Engineer: The target is an N-acetyltransferase from Xanthomonadaceae.

Target sequence: MSNAQLNQIPSIELQLFKWISLVEADEIPDCVELKRAGSRIWIKHARQVLAGLGDDVPVLTLSSIQLNPRLKGRGWLTEFIELCDTLIPWPALFVERVQNPRLPTFLRRKGFIELQHANFYRPSKAWRARHGWSPDQALAAQQQADRAHVRPLWENPDAIAHFIARKKEKPR

Starting minibinder: DDDDEEDESSEEIDKLWEAFLKVFLRVIKALSKGREVSDESEEEFDEIMEELIEHPDLDDEERKELRELAKEFKKFFKRFKKQ

Co-folded model of the target and the binder:
């Protein structure tokens, strides 16, 4: 099935369901755009290094979210995240390179672990059911992520270039 | 222009998809909270899906795709049932 054929399904939520059912069988591209009625969501099935979960973890990645203005402020993103969390058979939901300054607080409130480069992840419902996910495990994962984010600079005083590079390389 | 308009049939199919999506999201919300799906919701889901599959304005390929989608939903619901 092509991305264009997937987009014939008249809802983003049902497109997501169909894509998940096909991507593990290699019957649809690993990276697609879900789109309907002025909303576009770029998703991919990829492997990531997730502090606290592992080094080669298959995830659903949300790369870009562009909502129809009529949907903004109505809790649509909350519902979509819960949909993703429930639907995926993979260990985690991953949100990459967040640029909207309001999203980090929202994602942390929803239990996401903050990684480097404004990436976020949360273990899926399937993973939590199989392995458990306690507040202590979430705290440990966040602490591990924080050490990786800060450690290269503090461990190597000659890495002052890290401070300088922060100025323009990645908007927040 | 008259060759491509099936607007009334297309509107009917669109309304069926909308109703289906509402039931689907209700079911997913219940499952996300660890709740069971009610027999009424499963019946409503099945009825709407059957009405979509059997809609006369679908071609054979579209109908086949919907039958596969229905099978995927049944497999998905079994992941959450303790039967």
């Amino acid at each position: 099935m092509s991305n264009a054929q997937l987009n014939q399904i008249p809802s983003i939520e049902l497109q997501l369901f169909k894509w998940i059912s096909l991507v593990e069988a290699d019957e649809i591209p690993d990276c697609v755009e879900l789109k309907r009625a002025g909303s576009r969501i770029w998703i991919k099935h990829a492997r990531q290094v997730l502090a606290g979960l592992g080094d080669d973890v298959p995830v659903l990645t949300l790369s870009s979210i562009q909502l129809n203005p009529r949907l903004k402020g109505r809790g649509w993103l909350t519902e979509f995240i819960e949909l993703c969390d429930t639907l995926i058979p993979w260990p985690a939901l991953f949100v990459e390179r967040v640029q909207n300054p309001r999203l980090p607080t929202f994602l942390r409130r929803k239990g996401f672990i903050e990684l480097q480069h404004a990436n976020f992840y949360r273990p899926s419902k399937a993973w939590r059911a199989r392995h458990g996910w306690s507040p202590d495990q979430a705290l440990a994962a966040q602490q591990q992520a924080d050490r990786a984010h800060v450690r290269p600079l503090w461990e190597n005083p000659d890495a002052i270039a890290h401070f300088i590079a922060r100025k323009k390389e990645k908007p927040r | 222009d008259d060759d491509d308009e099936e607007d009334e049939s297309s509107e009917e199919i669109d309304k069926l998809w909308e109703a289906f999506l509402k039931v689907f999201l209700r079911v997913i919300k219940a499952l996300s909270k660890g709740r069971e799906v009610s027999d009424e919701s499963e019946e409503e889901f099945d009825e709407i899906m059957e009405e979509l599959i059997e809609h006369p304005d679908l071609d054979d390929e579209e109908r086949k795709e919907l039958r596969e989608l229905a099978k995927e939903f049944k497999k998905f619901f079994k992941r959450f049932k303790k039967q």

Analyst: All the structures and binding outcomes here are predicted rather than measured.

Engineer: What does Leu69→Ile in the binder's third helix do?

Analyst: It ranks lower. Leu69 rests against the target's Phe17 and Lys18, whereas the isoleucine variant has no reliable docked position. Branching closer to the backbone may fit that spot poorly.

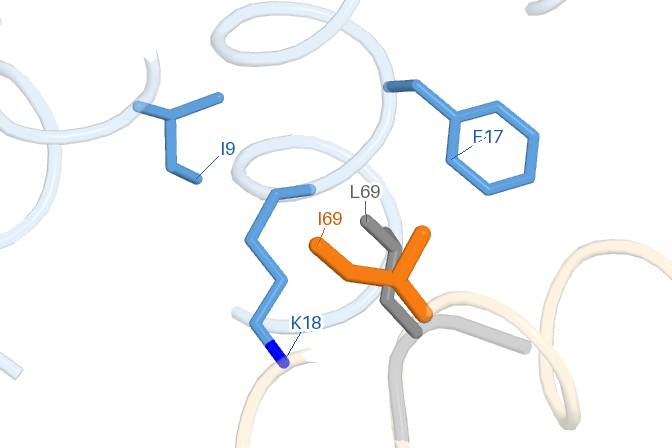
Leu69→Ile near target Ile9, Phe17 and Lys18, with the old side chain gray, the new one orange and target residues blue. In every panel, a dashed line is a polar contact in that particular model; the text counts only contacts that most of the models share.

Engineer: And Phe73→Met, in the same helix?

Analyst: It is a far better predicted binder and becomes the working design. Phe73 touches target Leu14 and Phe17, while methionine keeps only Phe17. Binder Leu25 gains target Leu83, but Phe24 loses Leu83 and Leu87, and Leu31 loses its backbone hydrogen bond to Lys125. These contacts don't explain the gain, though a flexible chain may settle more easily beside Phe17.

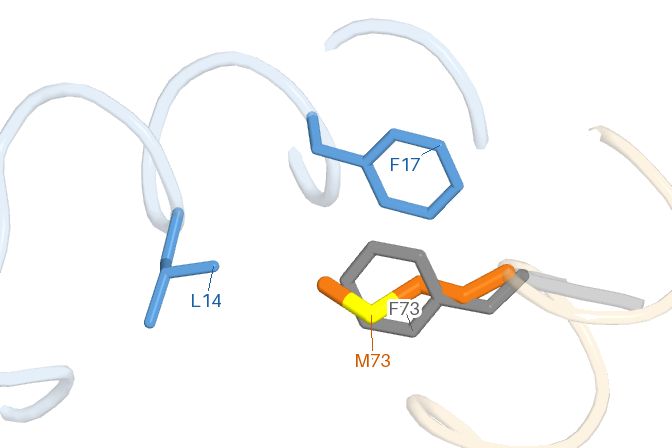
Phe73→Met with target Leu14 and Phe17.

Engineer: How does Leu25→Trp fare in the first helix?

Analyst: It ranks far lower. Tryptophan keeps leucine's contacts with target Glu13 and Leu83, adds a hydrogen bond to Glu13 and reaches Glu79. Other contacts form too, but binder Ser32 and Phe80 lose target Thr86, and Leu69 loses Lys18. The bulky ring may shift the binder's seating.

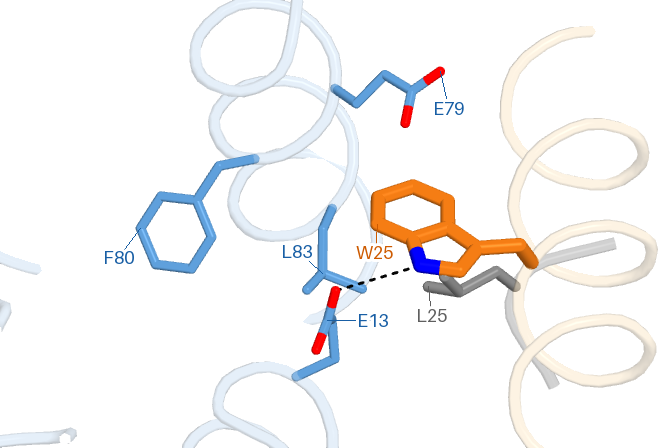
Leu25→Trp with target Glu13, Glu79, Phe80 and Leu83.

Engineer: What about Ser32→Ala, farther along that helix?

Analyst: The result is a much poorer predicted binder. The backbone hydrogen bond to target Lys125 survives, but serine's contact with Thr86 goes. The small polar side chain may suit this edge of the site.

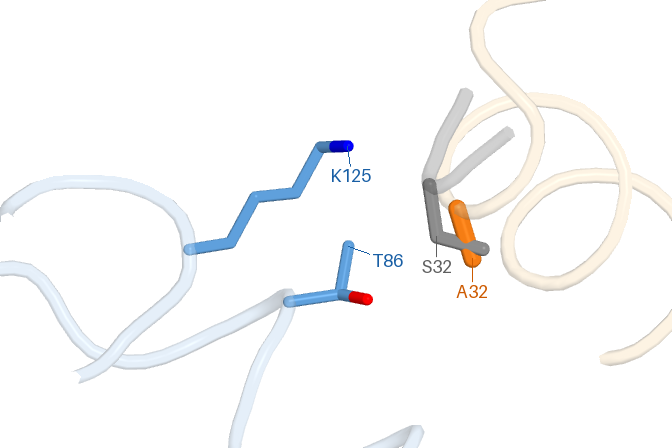
Ser32→Ala with target Thr86 and Lys125.

Engineer: And Leu25→Phe?

Analyst: That ranks far lower. Leucine lies against target Glu13 and Leu83, while phenylalanine leaves the binding arrangement uncertain. Together with tryptophan, this suggests the position accommodates aromatic rings poorly.

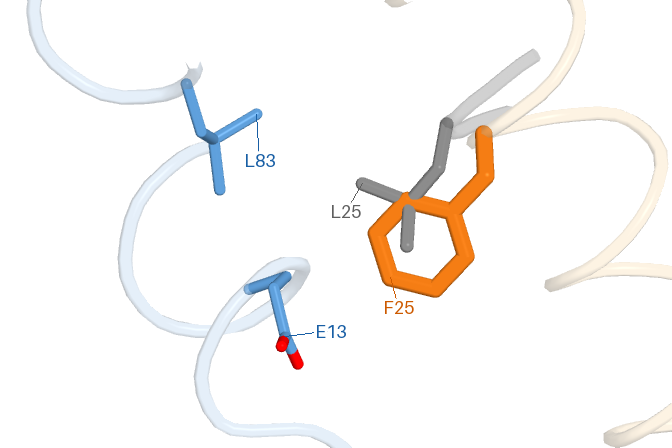
Leu25→Phe with target Glu13 and Leu83.

Engineer: What happens with Ile28→Leu, also in the first helix?

Analyst: The design drops far down the ranking. Ile28 nestles against target Leu83, Thr86 and Leu87, and the leucine variant cannot be placed with confidence. Both residues are hydrophobic and equal in size, so shape probably matters here.

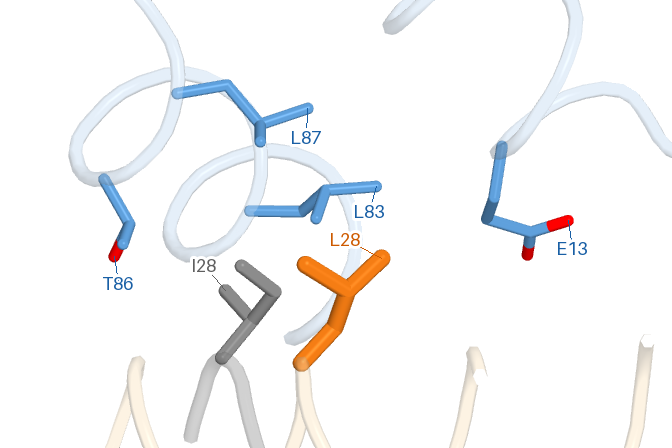
Ile28→Leu with target Glu13, Leu83, Thr86 and Leu87.

Engineer: How about Phe80→Trp, near the end of the third helix?

Analyst: It ranks about the same, so the working design keeps phenylalanine. Both rings touch target Thr86, and tryptophan also reaches Lys125. There seems to be room for the larger ring, with no clear benefit.

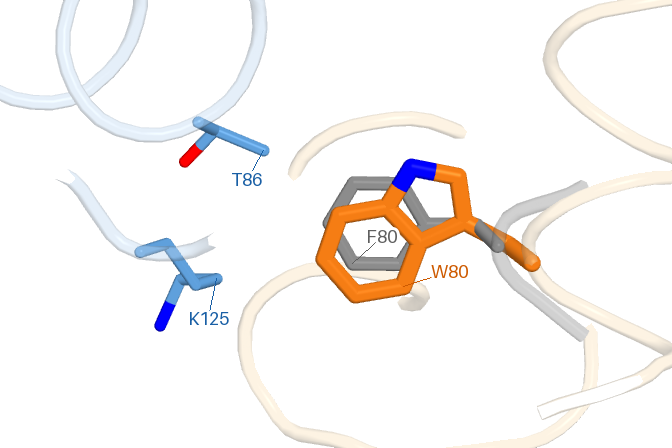
Phe80→Trp with target Thr86 and Lys125.

Engineer: And Phe20→Trp in the first helix?

Analyst: This is a far poorer predicted binder. Phe20 leans on target Leu14, but tryptophan makes no lasting contact with the target. It may be too large to take up the same position.

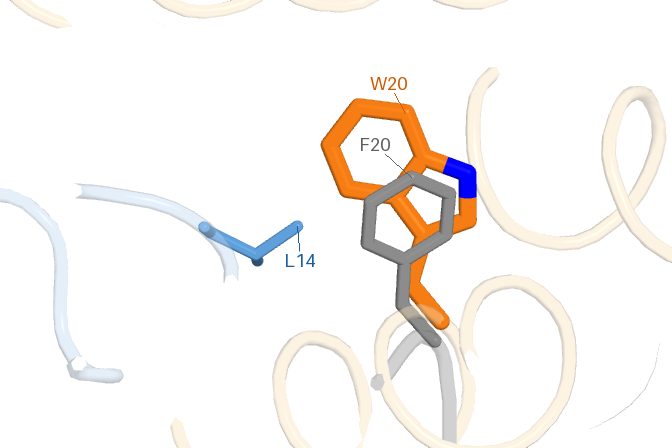
Phe20→Trp with target Leu14.

Engineer: What comes of Glu72→Tyr in the third helix?

Analyst: It ranks higher and joins Met73 in the working design. Glutamate touches target Phe17, while tyrosine touches both Phe17 and Ser21. An aromatic ring plausibly covers this surface better than a charged group does. Binder Phe24 regains target Leu87, Leu31 regains its bond to Lys125, and Glu65 reaches Met1. Meanwhile, Leu21 loses target Glu13, Leu25 loses Leu83, and Lys29 gives up its salt bridge to Glu79.

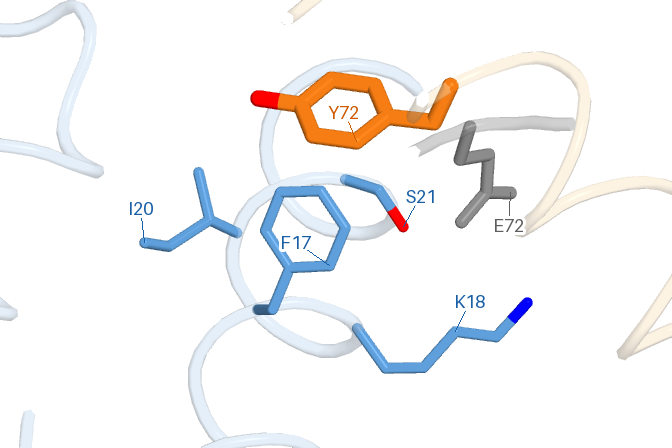
Glu72→Tyr with target Phe17, Lys18, Ile20 and Ser21.

Engineer: With Tyr72 in place, what does Ser32→Ala do?

Analyst: It again ranks far lower. Either residue makes just the backbone hydrogen bond to target Lys125, but with alanine, binder Phe24 loses target Leu87 and Ile28 loses Thr86. Both steps suggest that serine helps seat this end of the helix near Thr86.

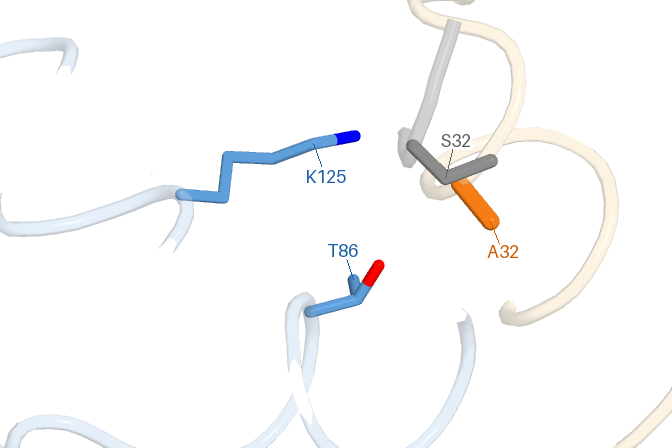
Ser32→Ala in the Tyr72 design, with target Thr86 and Lys125.

Engineer: What about Val23→Ile in the first helix together with Ser41→Asp in the second?

Analyst: The pair makes a much poorer predicted binder. Neither position holds a contact with the target before or after, yet binder Leu31 loses its bond to target Lys125 and Glu65 loses some contact with Lys18. The effect is presumably indirect and cannot be assigned to either substitution.

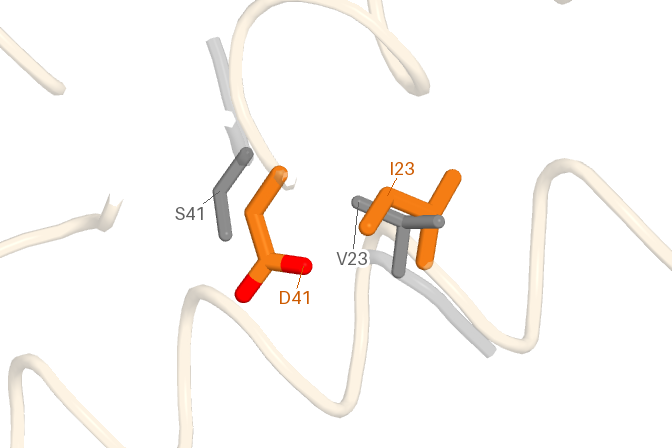
Val23→Ile and Ser41→Asp, with no target residue near enough to draw.

Engineer: And Ser32→Ala combined with Leu69→Ile?

Analyst: Together they rank far lower. Ser32 bonds to target Lys125 and Leu69 meets Phe17 and Lys18, but the double variant has no dependable placement. Each substitution also lowers the ranking alone, so both may contribute.

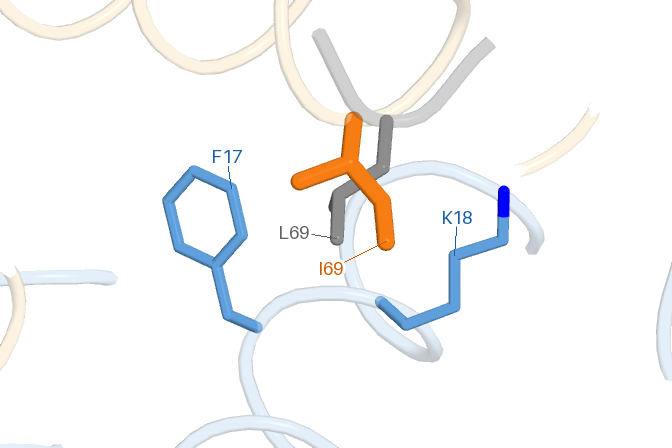
Leu69→Ile from the paired substitution, with target Phe17 and Lys18.

Engineer: How does Asp7→Lys fare, in the binder's opening loop?

Analyst: It ranks lower. Neither side chain stays in touch with the target, so the contacts offer no explanation for the cost of reversing this charge.

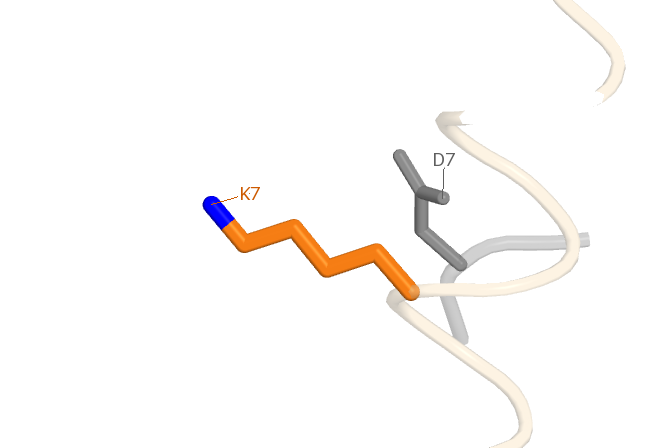
Asp7→Lys, with no target residue near enough to draw.

Engineer: What about Leu21→Tyr in the first helix?

Analyst: It is a far poorer predicted binder. Tyrosine keeps leucine's contacts with target Ser11 and Leu14 and adds Pro10. However, binder Glu65 loses its packing and salt bridge with target Lys18, and Phe80 loses Lys125. The longer side chain may tilt the binder away from those contacts.

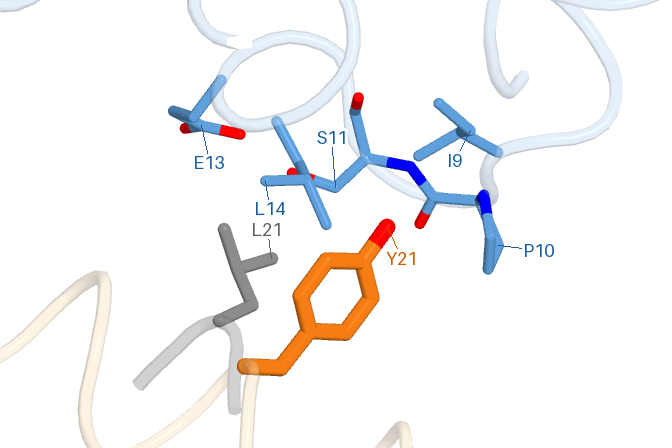
Leu21→Tyr with target Ile9, Pro10, Ser11, Glu13 and Leu14.

Engineer: And Arg79→Asn in the third helix?

Analyst: That ranks much lower. Arginine hydrogen-bonds to the backbone of target Leu87 and Ile88, while the asparagine variant has no trustworthy docking. Asparagine is probably too short to bridge that gap.

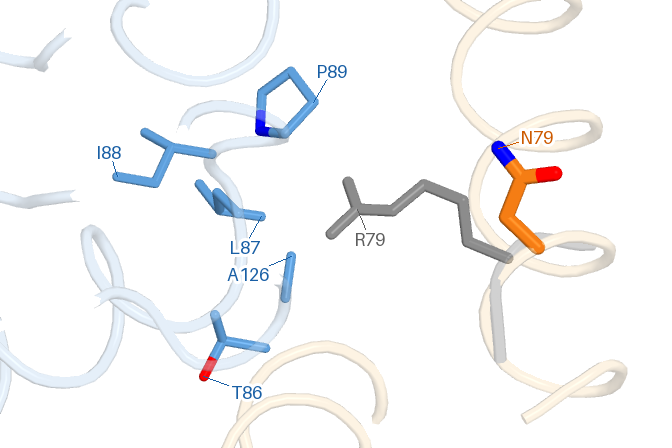
Arg79→Asn, overlaid on the earlier design's pose, with target Thr86, Leu87, Ile88, Pro89 and Ala126.

Engineer: What about Phe20→Leu in the first helix with Phe77→Ile in the third?

Analyst: The pair ranks higher and is carried forward. Leu20 keeps phenylalanine's contact with target Leu14, and position 77 has no consistent target contact with either residue. Binder Leu21 regains target Glu13, while Leu31 loses its bond to Lys125. Smaller side chains may let the helices settle better, but neither substitution can be credited alone.

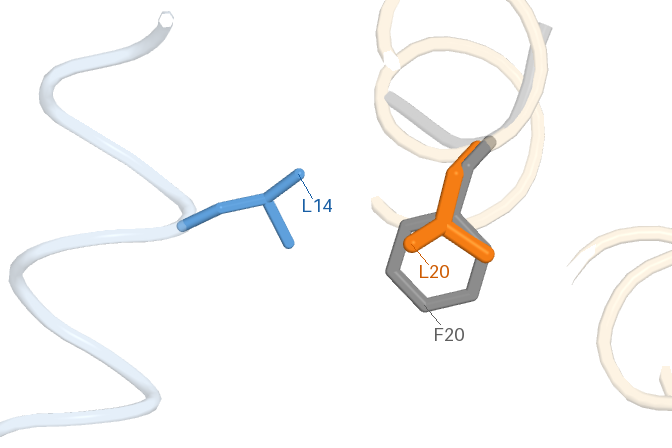
Phe20→Leu from the paired substitution, with target Leu14.

Engineer: Which design is best overall?

Analyst: The one carrying Phe20→Leu, Glu72→Tyr, Phe73→Met and Phe77→Ile. It ranks far above the starting design, and its interface is predicted with confidence.

Final sequence: DDDDEEDESSEEIDKLWEALLKVFLRVIKALSKGREVSDESEEEFDEIMEELIEHPDLDDEERKELRELAKYMKKFIKRFKKQ

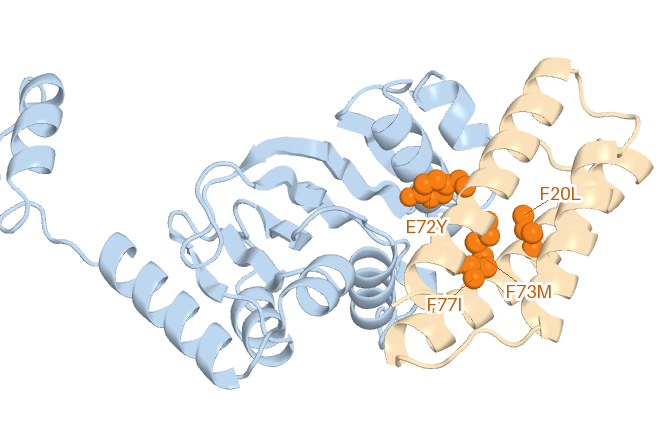
The final complex, with the target pale blue, the binder pale orange and side chains that differ from the start as orange spheres.

Engineer: What does this target want from a binder?

Analyst: The predictions favor two helices covering the target's hydrophobic patch around Leu14, Phe17, Leu83 and Leu87. In the binder's first helix, Trp17, Leu20, Leu21 and Phe24 surround target Leu14, Leu25 meets Glu13, and Ile28 fits against Leu83, Thr86 and Leu87. In the third, Leu69, aromatic Tyr72, flexible Met73 and Phe76 gather around target Phe17, while either phenylalanine or tryptophan serves at position 80.

At the edges, they favor small polar Ser32 near target Thr86 and Lys125, and long Arg79, which ends up against Pro89. Binder Glu65 adds a salt bridge to target Lys18.

They disfavor larger rings at binder positions 20, 21 and 25, exchanging leucine and isoleucine at 28 or 69, and shortening 32 or 79. Extra contacts alone do not ensure a better predicted binder, and substitutions away from the interface can still lower the ranking.